# Mutations in a minibinder against a Parapedobacter receiver domain

The target was a response regulator receiver domain-containing protein from Parapedobacter.

Target sequence: MNILIIEDEQLAVYMVSQQLRRLKPNAQIIGIKDSVASSVEWLTEHAAAPDLIIMDIGLADGQSFDIFDQTSVKCPVIFLTSHEEYALKAFALKNSLGYLLKPVKKEELEAALAKFDHMMEFFKYRQDVIV

Starting binder: MSEFNKKLLRIFEKNQDDSEILYYAVMVGKGLENGDPSYKRYARKLGKQPPEKAYKIIEELKELFSPEIIKEMKKELDEVLNQ

Here is the predicted structure of the unmutated complex.
Amino acid sequence: MNILIIEDEQLAVYMVSQQLRRLKPNAQIIGIKDSVASSVEWLTEHAAAPDLIIMDIGLADGQSFDIFDQTSVKCPVIFLTSHEEYALKAFALKNSLGYLLKPVKKEELEAALAKFDHMMEFFKYRQDVIV
Amino acid sequence: MSEFNKKLLRIFEKNQDDSEILYYAVMVGKGLENGDPSYKRYARKLGKQPPEKAYKIIEELKELFSPEIIKEMKKELDEVLNQ
């Protein structure tokens, strides 16, 4: 499982990365981006590479919601935020698996990853039935 | 990696069991540096943690923040704990 992290707070990157290694030891963090601009650039060239994106809402150059207007996001997203006022906007995106407040607690990240796992098992089952 | 981020990583590795306390303390320090009033929310959250751990972690943050900021961080925690 390939994970892209979009977060401009280095401590938050360390905390999420530690939790991911504990919860998903076979997952690979394939990129860490710290801005809307760098994320758009990366995703424009690597749109199919991540299986999951963990994305802070507040970035130095804008809100990460702007990424969806500028490039293709083809995988599920778990949103992180320091502020709860963005929850409705996050839930409006069809790619959203969850909305977590920072500092991200292990149990909340585990629950969001369980939603991802259940979704992937559902698609695998239906693919096997159709084929 | 910046010198700030190297020091931060070392402090994080040393305090992995108390990473929530570290997060709140760093956010207080950054907010004080930047004049961002949101630091008061993090100071209240830090004050809900065991005080001995919170003060210990603030001391370790002397590697990242100026002596003036560290002093102000301790003052903010003192105020929250005395409420």
């Amino acid at each position: 499982m390939n994970i892209l992290i979009i977060e401009d707070e280095q401590l938050a990157v360390y905390m999420v990365s530690q939790q991911l290694r504990r919860l998903k030891p076979n997952a690979q963090i394939i990129g860490i981006k710290d801005s809307v601009a760098s994320s758009v650039e990366w995703l424009t060239e690597h749109a199919a590479a991540p299986d999951l994106i963990i994305m802070d809402i507040g970035l130095a150059d804008g809100q990460s919601f702007d990424i969806f207007d500028q490039t293709s996001v083809k995988c599920p997203v778990i949103f992180l935020t320091s502020h709860e006022e963005y929850a409705l906007k996050a839930f409006a995106l069809k790619n959203s698996l969850g909305y977590l407040l920072k500092p991200v607690k292990k149990e909340e990240l585990e629950a969001a990853l369980a939603k991802f796992d259940h979704m992937m098992e559902f698609f695998k089952y239906r693919q096997d039935v159709i084929v | 990696m910046s010198e700030f981020n190297k020091k931060l990583l070392r402090i994080f590795e040393k305090n992995q069991d108390d990473s929530e306390i570290l997060y709140y303390a760093v956010m207080v320090g950054k907010g004080l540096e930047n004049g961002d009033p949101s630091y008061k929310r993090y100071a209240r959250k830090l004050g809900k943690q065991p005080p001995e751990k919170a003060y210990k972690i603030i001391e370790e943050l002397k590697e990242l923040f100026s002596p003036e900021i560290i002093k102000e961080m301790k003052k903010e925690l003192d105020e929250v704990l005395n409420q």

All structures and binding outcomes were computed, not measured.

## 1. Q16->E

The binder's loop residue Q16 lay against target Q18 and hydrogen-bonded to it. In summary, Q16->E shifted predicted binding downward. No reliable pose emerged, and the starting design remained the incumbent. Glutamate lacks glutamine's hydrogen-bond donor, which may have mattered in this setting.

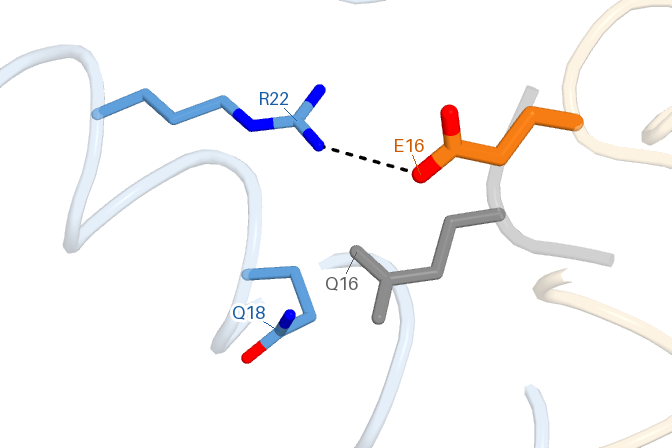
Q16->E near target Q18 and R22, with the old side chain gray, the new one orange and target residues blue. Each close-up shows one of several predicted models, with close polar atoms joined by dashes; a bond that most other predictions lack is treated as absent in the text.

## 2. M27->H

M27, in the binder's second helix, rested against target E9. When M27->H was introduced, predicted binding improved greatly, and this candidate became the incumbent. H27 hydrogen-bonded to E9, and binder E20 gained contact with target K105. A polar ring probably suited the carboxylate better than a nonpolar methionine did.

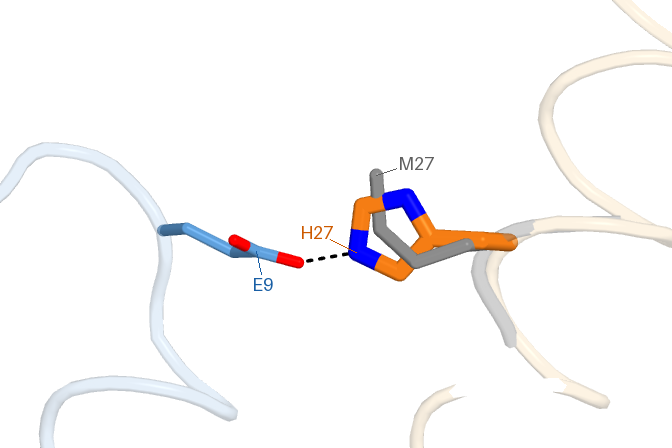
M27->H beside target E9.

## 3. F12->V and Q16->E

F12, in the binder's first helix, touched target Y14, M15 and Q18, while binder Q16 hydrogen-bonded to Q18. Under F12->V and Q16->E, predicted affinity moved upward, and both were carried forward.

V12 still touched Y14 and M15 and made a backbone hydrogen bond with Q18. E16 lay against Q18 and formed a salt bridge with target R22. Elsewhere, binder K30 paired with target E9 and binder L8 reached target Q10, while binder N5, S19 and L22 lost contacts with target Q10, M15 and L11, respectively.

The smaller valine may have let the binder settle where these charges could pair. Neither mutation could be credited alone, and the contrast with the first candidate suggested that E16 depended on its surroundings.

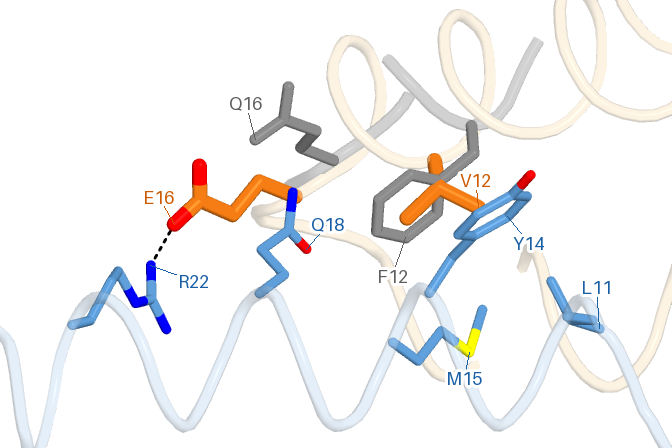
F12->V and Q16->E with target L11, Y14, M15, Q18 and R22.

## 4. Y23->H

Y23, in the binder's second helix, contacted target M15, K102 and P103. For Y23->H, the direction of predicted binding was sharply downward. The candidate had no dependable pose and was dropped. The smaller, more polar ring probably covered the methionine, proline and lysine stem less well.

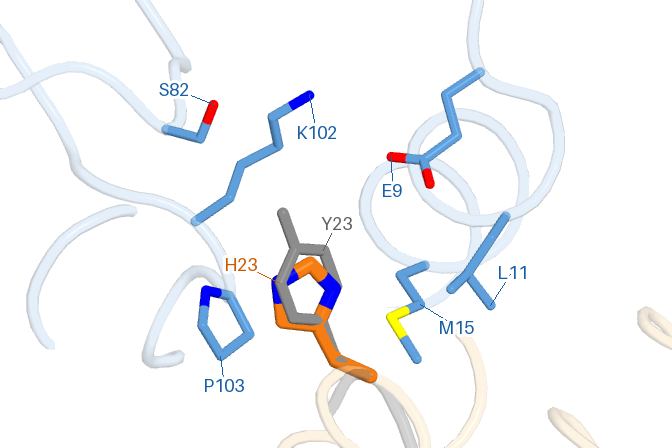
Y23->H laid onto the earlier design's pose, near target M15, K102 and P103.

## 5. K30->R

K30, in the binder's second helix, formed a salt bridge with target E9. When K30->R entered the incumbent, predicted binding was essentially unchanged, and lysine was kept. R30 made the same bridge, suggesting that either long, positive side chain could serve.

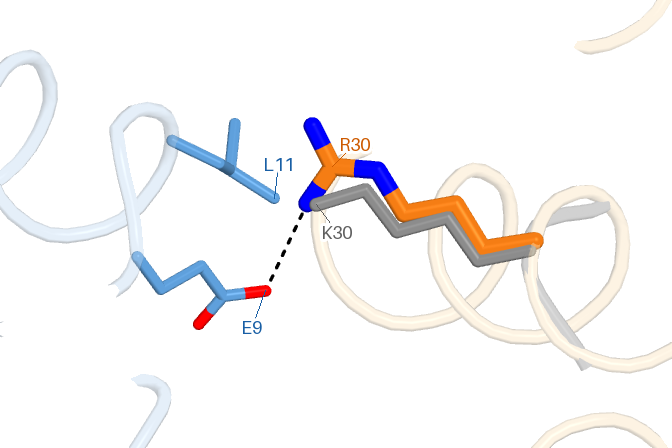
K30->R near target E9 and L11.

## 6. V12->H

Binder V12 touched target Y14 and M15 and made a backbone hydrogen bond with Q18. Under V12->H, computed affinity fell steeply. No trustworthy pose was found, and valine stayed. Phenylalanine had fitted here earlier, so histidine's polarity against a largely nonpolar patch was a likelier cause than size alone.

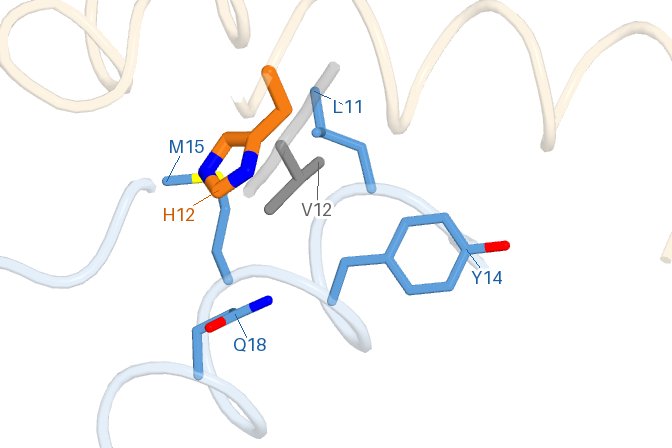
V12->H with target L11, Y14, M15 and Q18.

## 7. L22->V and Y23->K

In the binder's second helix, L22 touched target M15, and Y23 spanned M15, K102 and P103. Taken together, L22->V and Y23->K sent predicted binding far downward. The placement was uncertain, and neither was kept. Valine shortened one side chain, while lysine replaced an aromatic ring with a positive charge near target K102. Either could have been responsible.

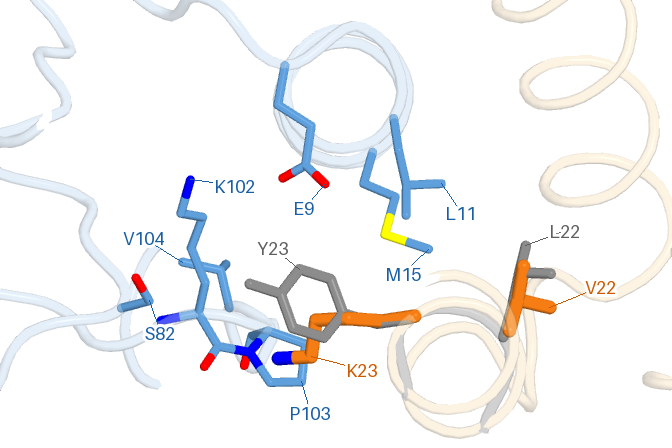
L22->V and Y23->K laid onto the earlier design's pose, near target M15, K102 and P103.

## 8. L8->I

L8, in the binder's first helix, sat against target Q10, L11 and Y14. When L8->I was introduced, modelled binding weakened greatly, and leucine was retained. I8 touched the same residues, so the contacts did not explain the loss. Its branching close to the backbone may have fitted the site or the helix less well.

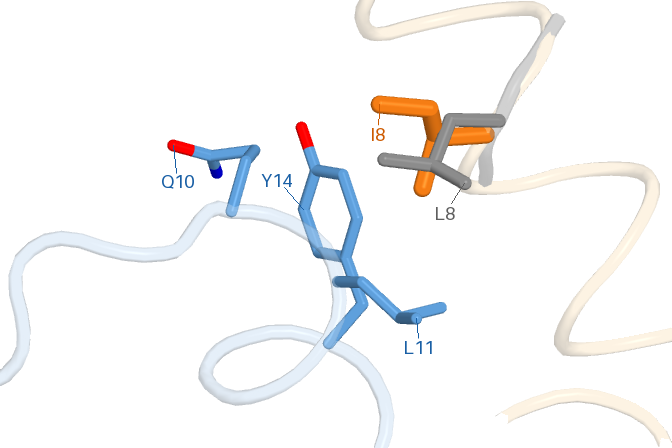
L8->I against target Q10, L11 and Y14.

## 9. L8->R

This candidate gave binder L8, still against target Q10, L11 and Y14, a charged replacement. Under L8->R, predicted affinity dropped sharply. It yielded no reliable pose and was discarded. Charge was probably unwelcome beside L11 and Y14, although the isoleucine result suggested that shape mattered too.

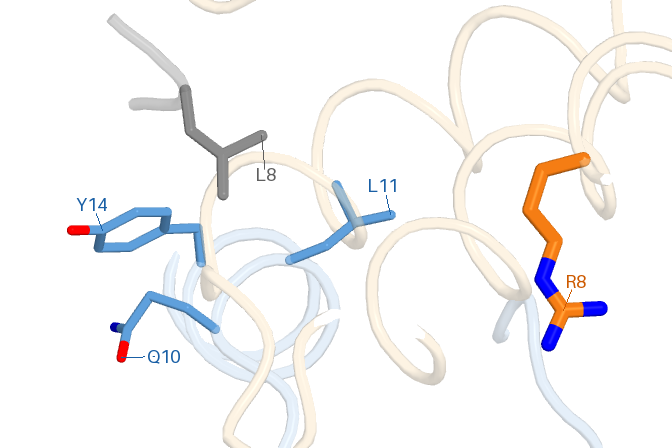
L8->R laid onto the earlier design's pose, near target Q10, L11 and Y14.

## 10. V12->W and E13->Y

In the binder's first helix, V12 contacted target Y14, M15 and Q18, while E13 only grazed Q18. For V12->W with E13->Y, the predicted trend in binding was steeply downward. The pose was unresolved, and the incumbent stood. Tryptophan may have crowded a site that valine now fitted, but the tyrosine's effect could not be separated.

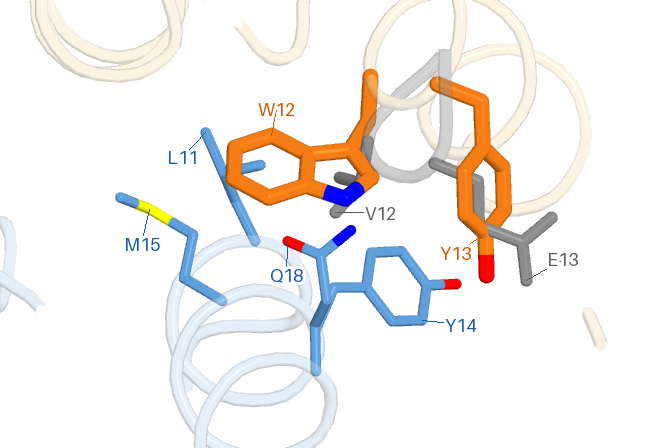
V12->W and E13->Y with target L11, Y14, M15 and Q18.

## 11. N5->Y and L8->Y

In the binder's first helix, N5 made a backbone hydrogen bond with target Y14, and L8 touched Q10, L11 and Y14. When N5->Y and L8->Y were introduced, predicted binding became much weaker. No credible pose resulted, and both were dropped. The added bulk may have kept this helix from seating, although neither mutation was tested alone.

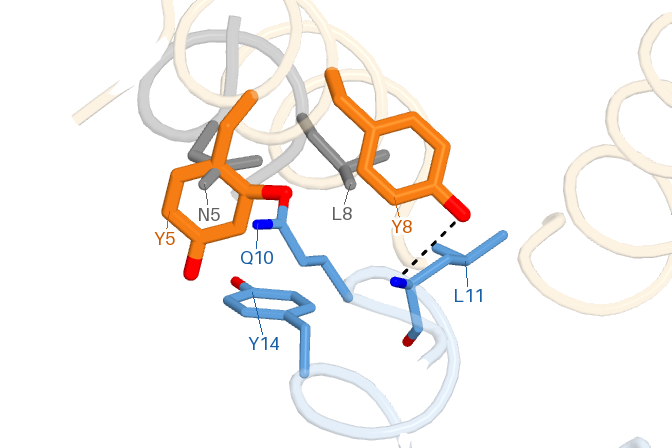
N5->Y and L8->Y near target Q10, L11 and Y14.

## 12. F4->Y

F4, in the binder's first helix, had no persistent contact with the target. Under F4->Y, predicted affinity rose, and this candidate became the incumbent. Y4 made no lasting contact either, so the interface offered no explanation. The added hydroxyl may have acted indirectly, through the binder's own structure.

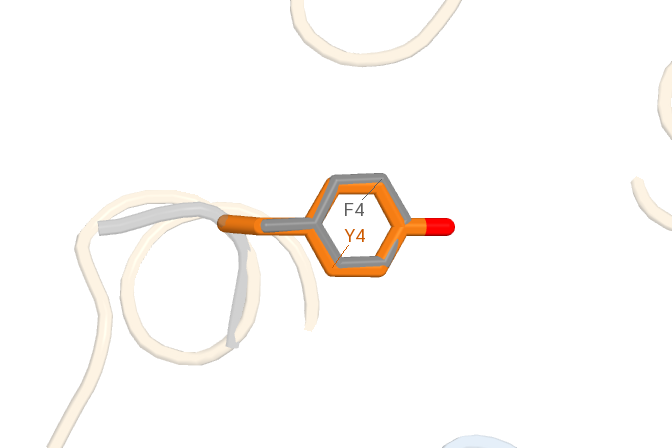
F4->Y, with no target residue close enough to be drawn.

## 13. E60->Q

E60, in the binder's fourth helix, lay outside the interface. In summary, E60->Q gave predicted binding no clear direction, and it was not adopted. Q60 also stayed clear of the target, so its loss of charge probably mattered little. Binder L22 ceased to touch target M15, without evident cost.

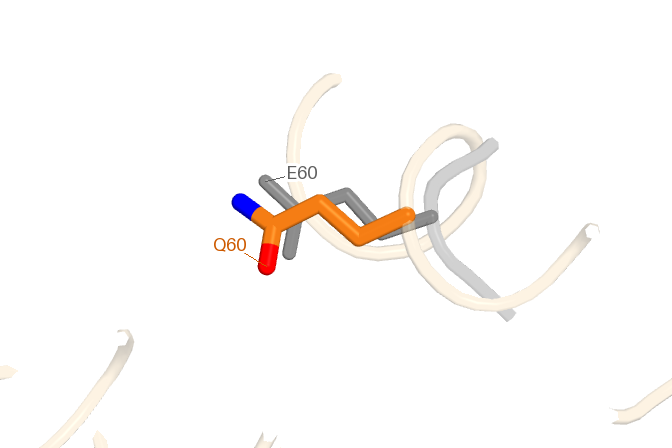
E60->Q, with no target residue near enough to show.

## 14. E33->K

E33, in the binder's second helix, did not consistently touch the target. When E33->K was introduced, computed binding remained about the same, and the incumbent was retained. K33 found no target partner, which probably explained why reversing the charge was tolerated.

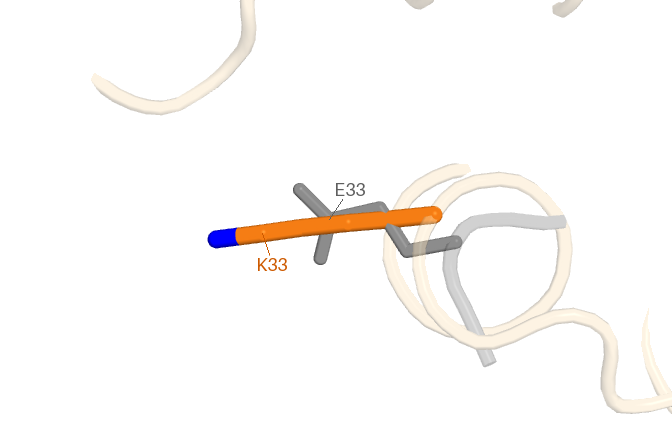
E33->K, with no target residue within drawing range.

## 15. L22->E

In the incumbent, binder L22 leaned against target M15. Under L22->E, expected affinity fell sharply, and leucine stayed. E22 still touched M15, but a carboxylate was probably a poor neighbor for methionine. Because this contact had lapsed harmlessly with E60->Q, the cost more likely came from burying a charge or disturbing the binder's own packing.

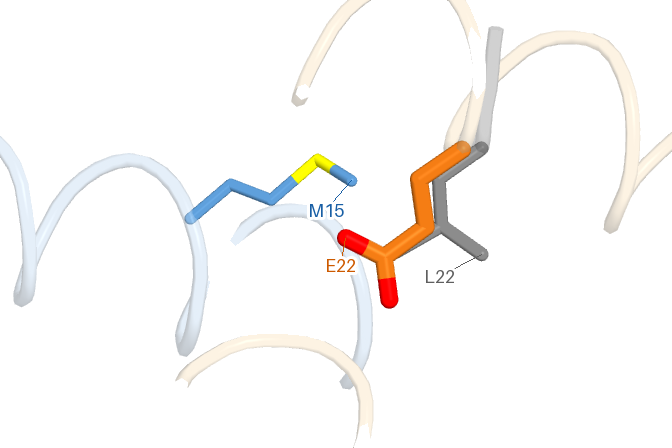
L22->E beside target M15.

## 16. N5->Y and Y23->R

Binder N5 now only brushed target Q10 and Y14, while binder Y23 contacted M15, K102 and P103. For N5->Y with Y23->R, the predicted direction of binding was strongly downward. The candidate lacked a reliable pose and was set aside. As with histidine and lysine, losing the broad ring at position 23 was a plausible cause, but N5->Y may have contributed.

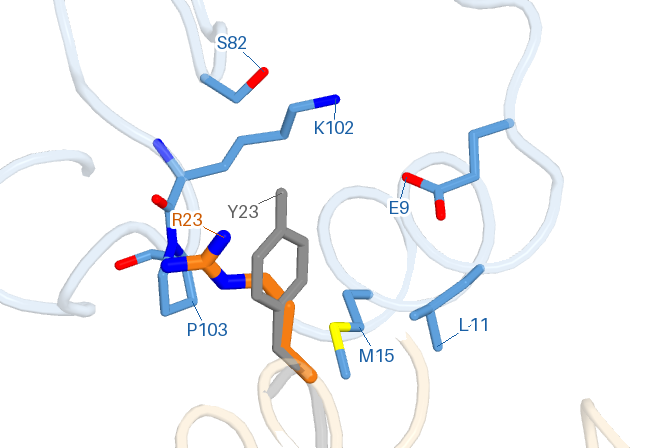
Y23->R laid onto the earlier design's pose, near target M15, K102 and P103.

## 17. D36->N and K74->L

Neither D36, in a binder loop, nor K74, in its fifth helix, made regular contact with the target. When D36->N and K74->L were introduced, predicted binding was essentially unchanged, and neither was carried forward. Both new residues remained off the interface, where removing their charges probably had little influence.

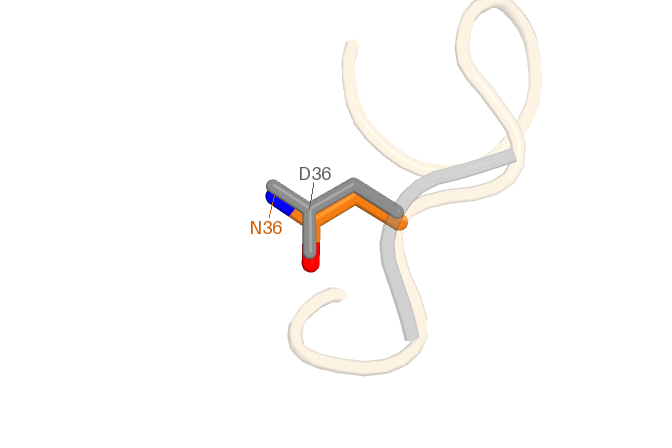
D36->N, with no target residue close enough to appear.

## What the predictions favored

The best design was candidate 12, carrying F4->Y, F12->V, Q16->E and M27->H. Its interface was modelled with confidence, and its predicted binding far exceeded that of the starting design.

Final binder: MSEYNKKLLRIVEKNEDDSEILYYAVHVGKGLENGDPSYKRYARKLGKQPPEKAYKIIEELKELFSPEIIKEMKKELDEVLNQ

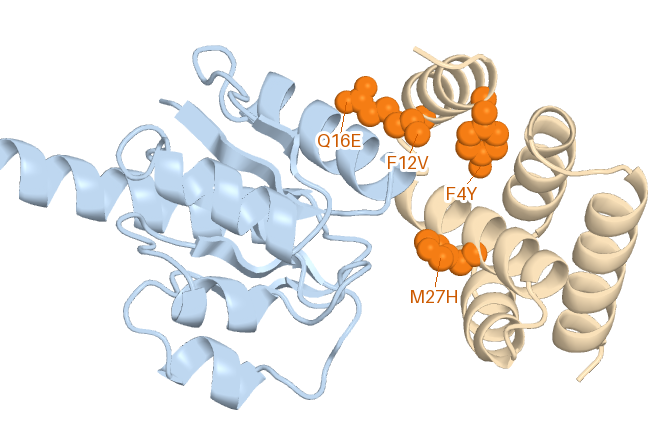
The whole final complex, with the target pale blue, the binder pale orange and side chains that differ from the start as orange spheres.

The predictions favored nonpolar cover over target L11, Y14 and M15, supplied by binder L8, L9, V12, L22 and V26. Position 8 preferred leucine even to isoleucine, and position 12 accommodated a compact valine. Tyrosine at position 23 linked target M15 to K102 and P103, with binder E20 and Y24 also resting on P103.

Around this patch, the models favored complementary polar groups. Target E9 paired with a hydrogen-bonding histidine at binder position 27 and a lysine or arginine at 30. Target R22 paired with glutamate at 16, which was favorable only in a design that also had V12 and H27. Tyrosine was preferred at binder position 4 for reasons the contacts did not reveal, while changes at 33, 36, 60 and 74 made little difference.

The predictions argued against charge at binder positions 8 and 22, histidine at 12 and replacement of Y23. Adding large aromatic residues along the first helix's binding face was also disfavored, although that evidence came only from paired mutations.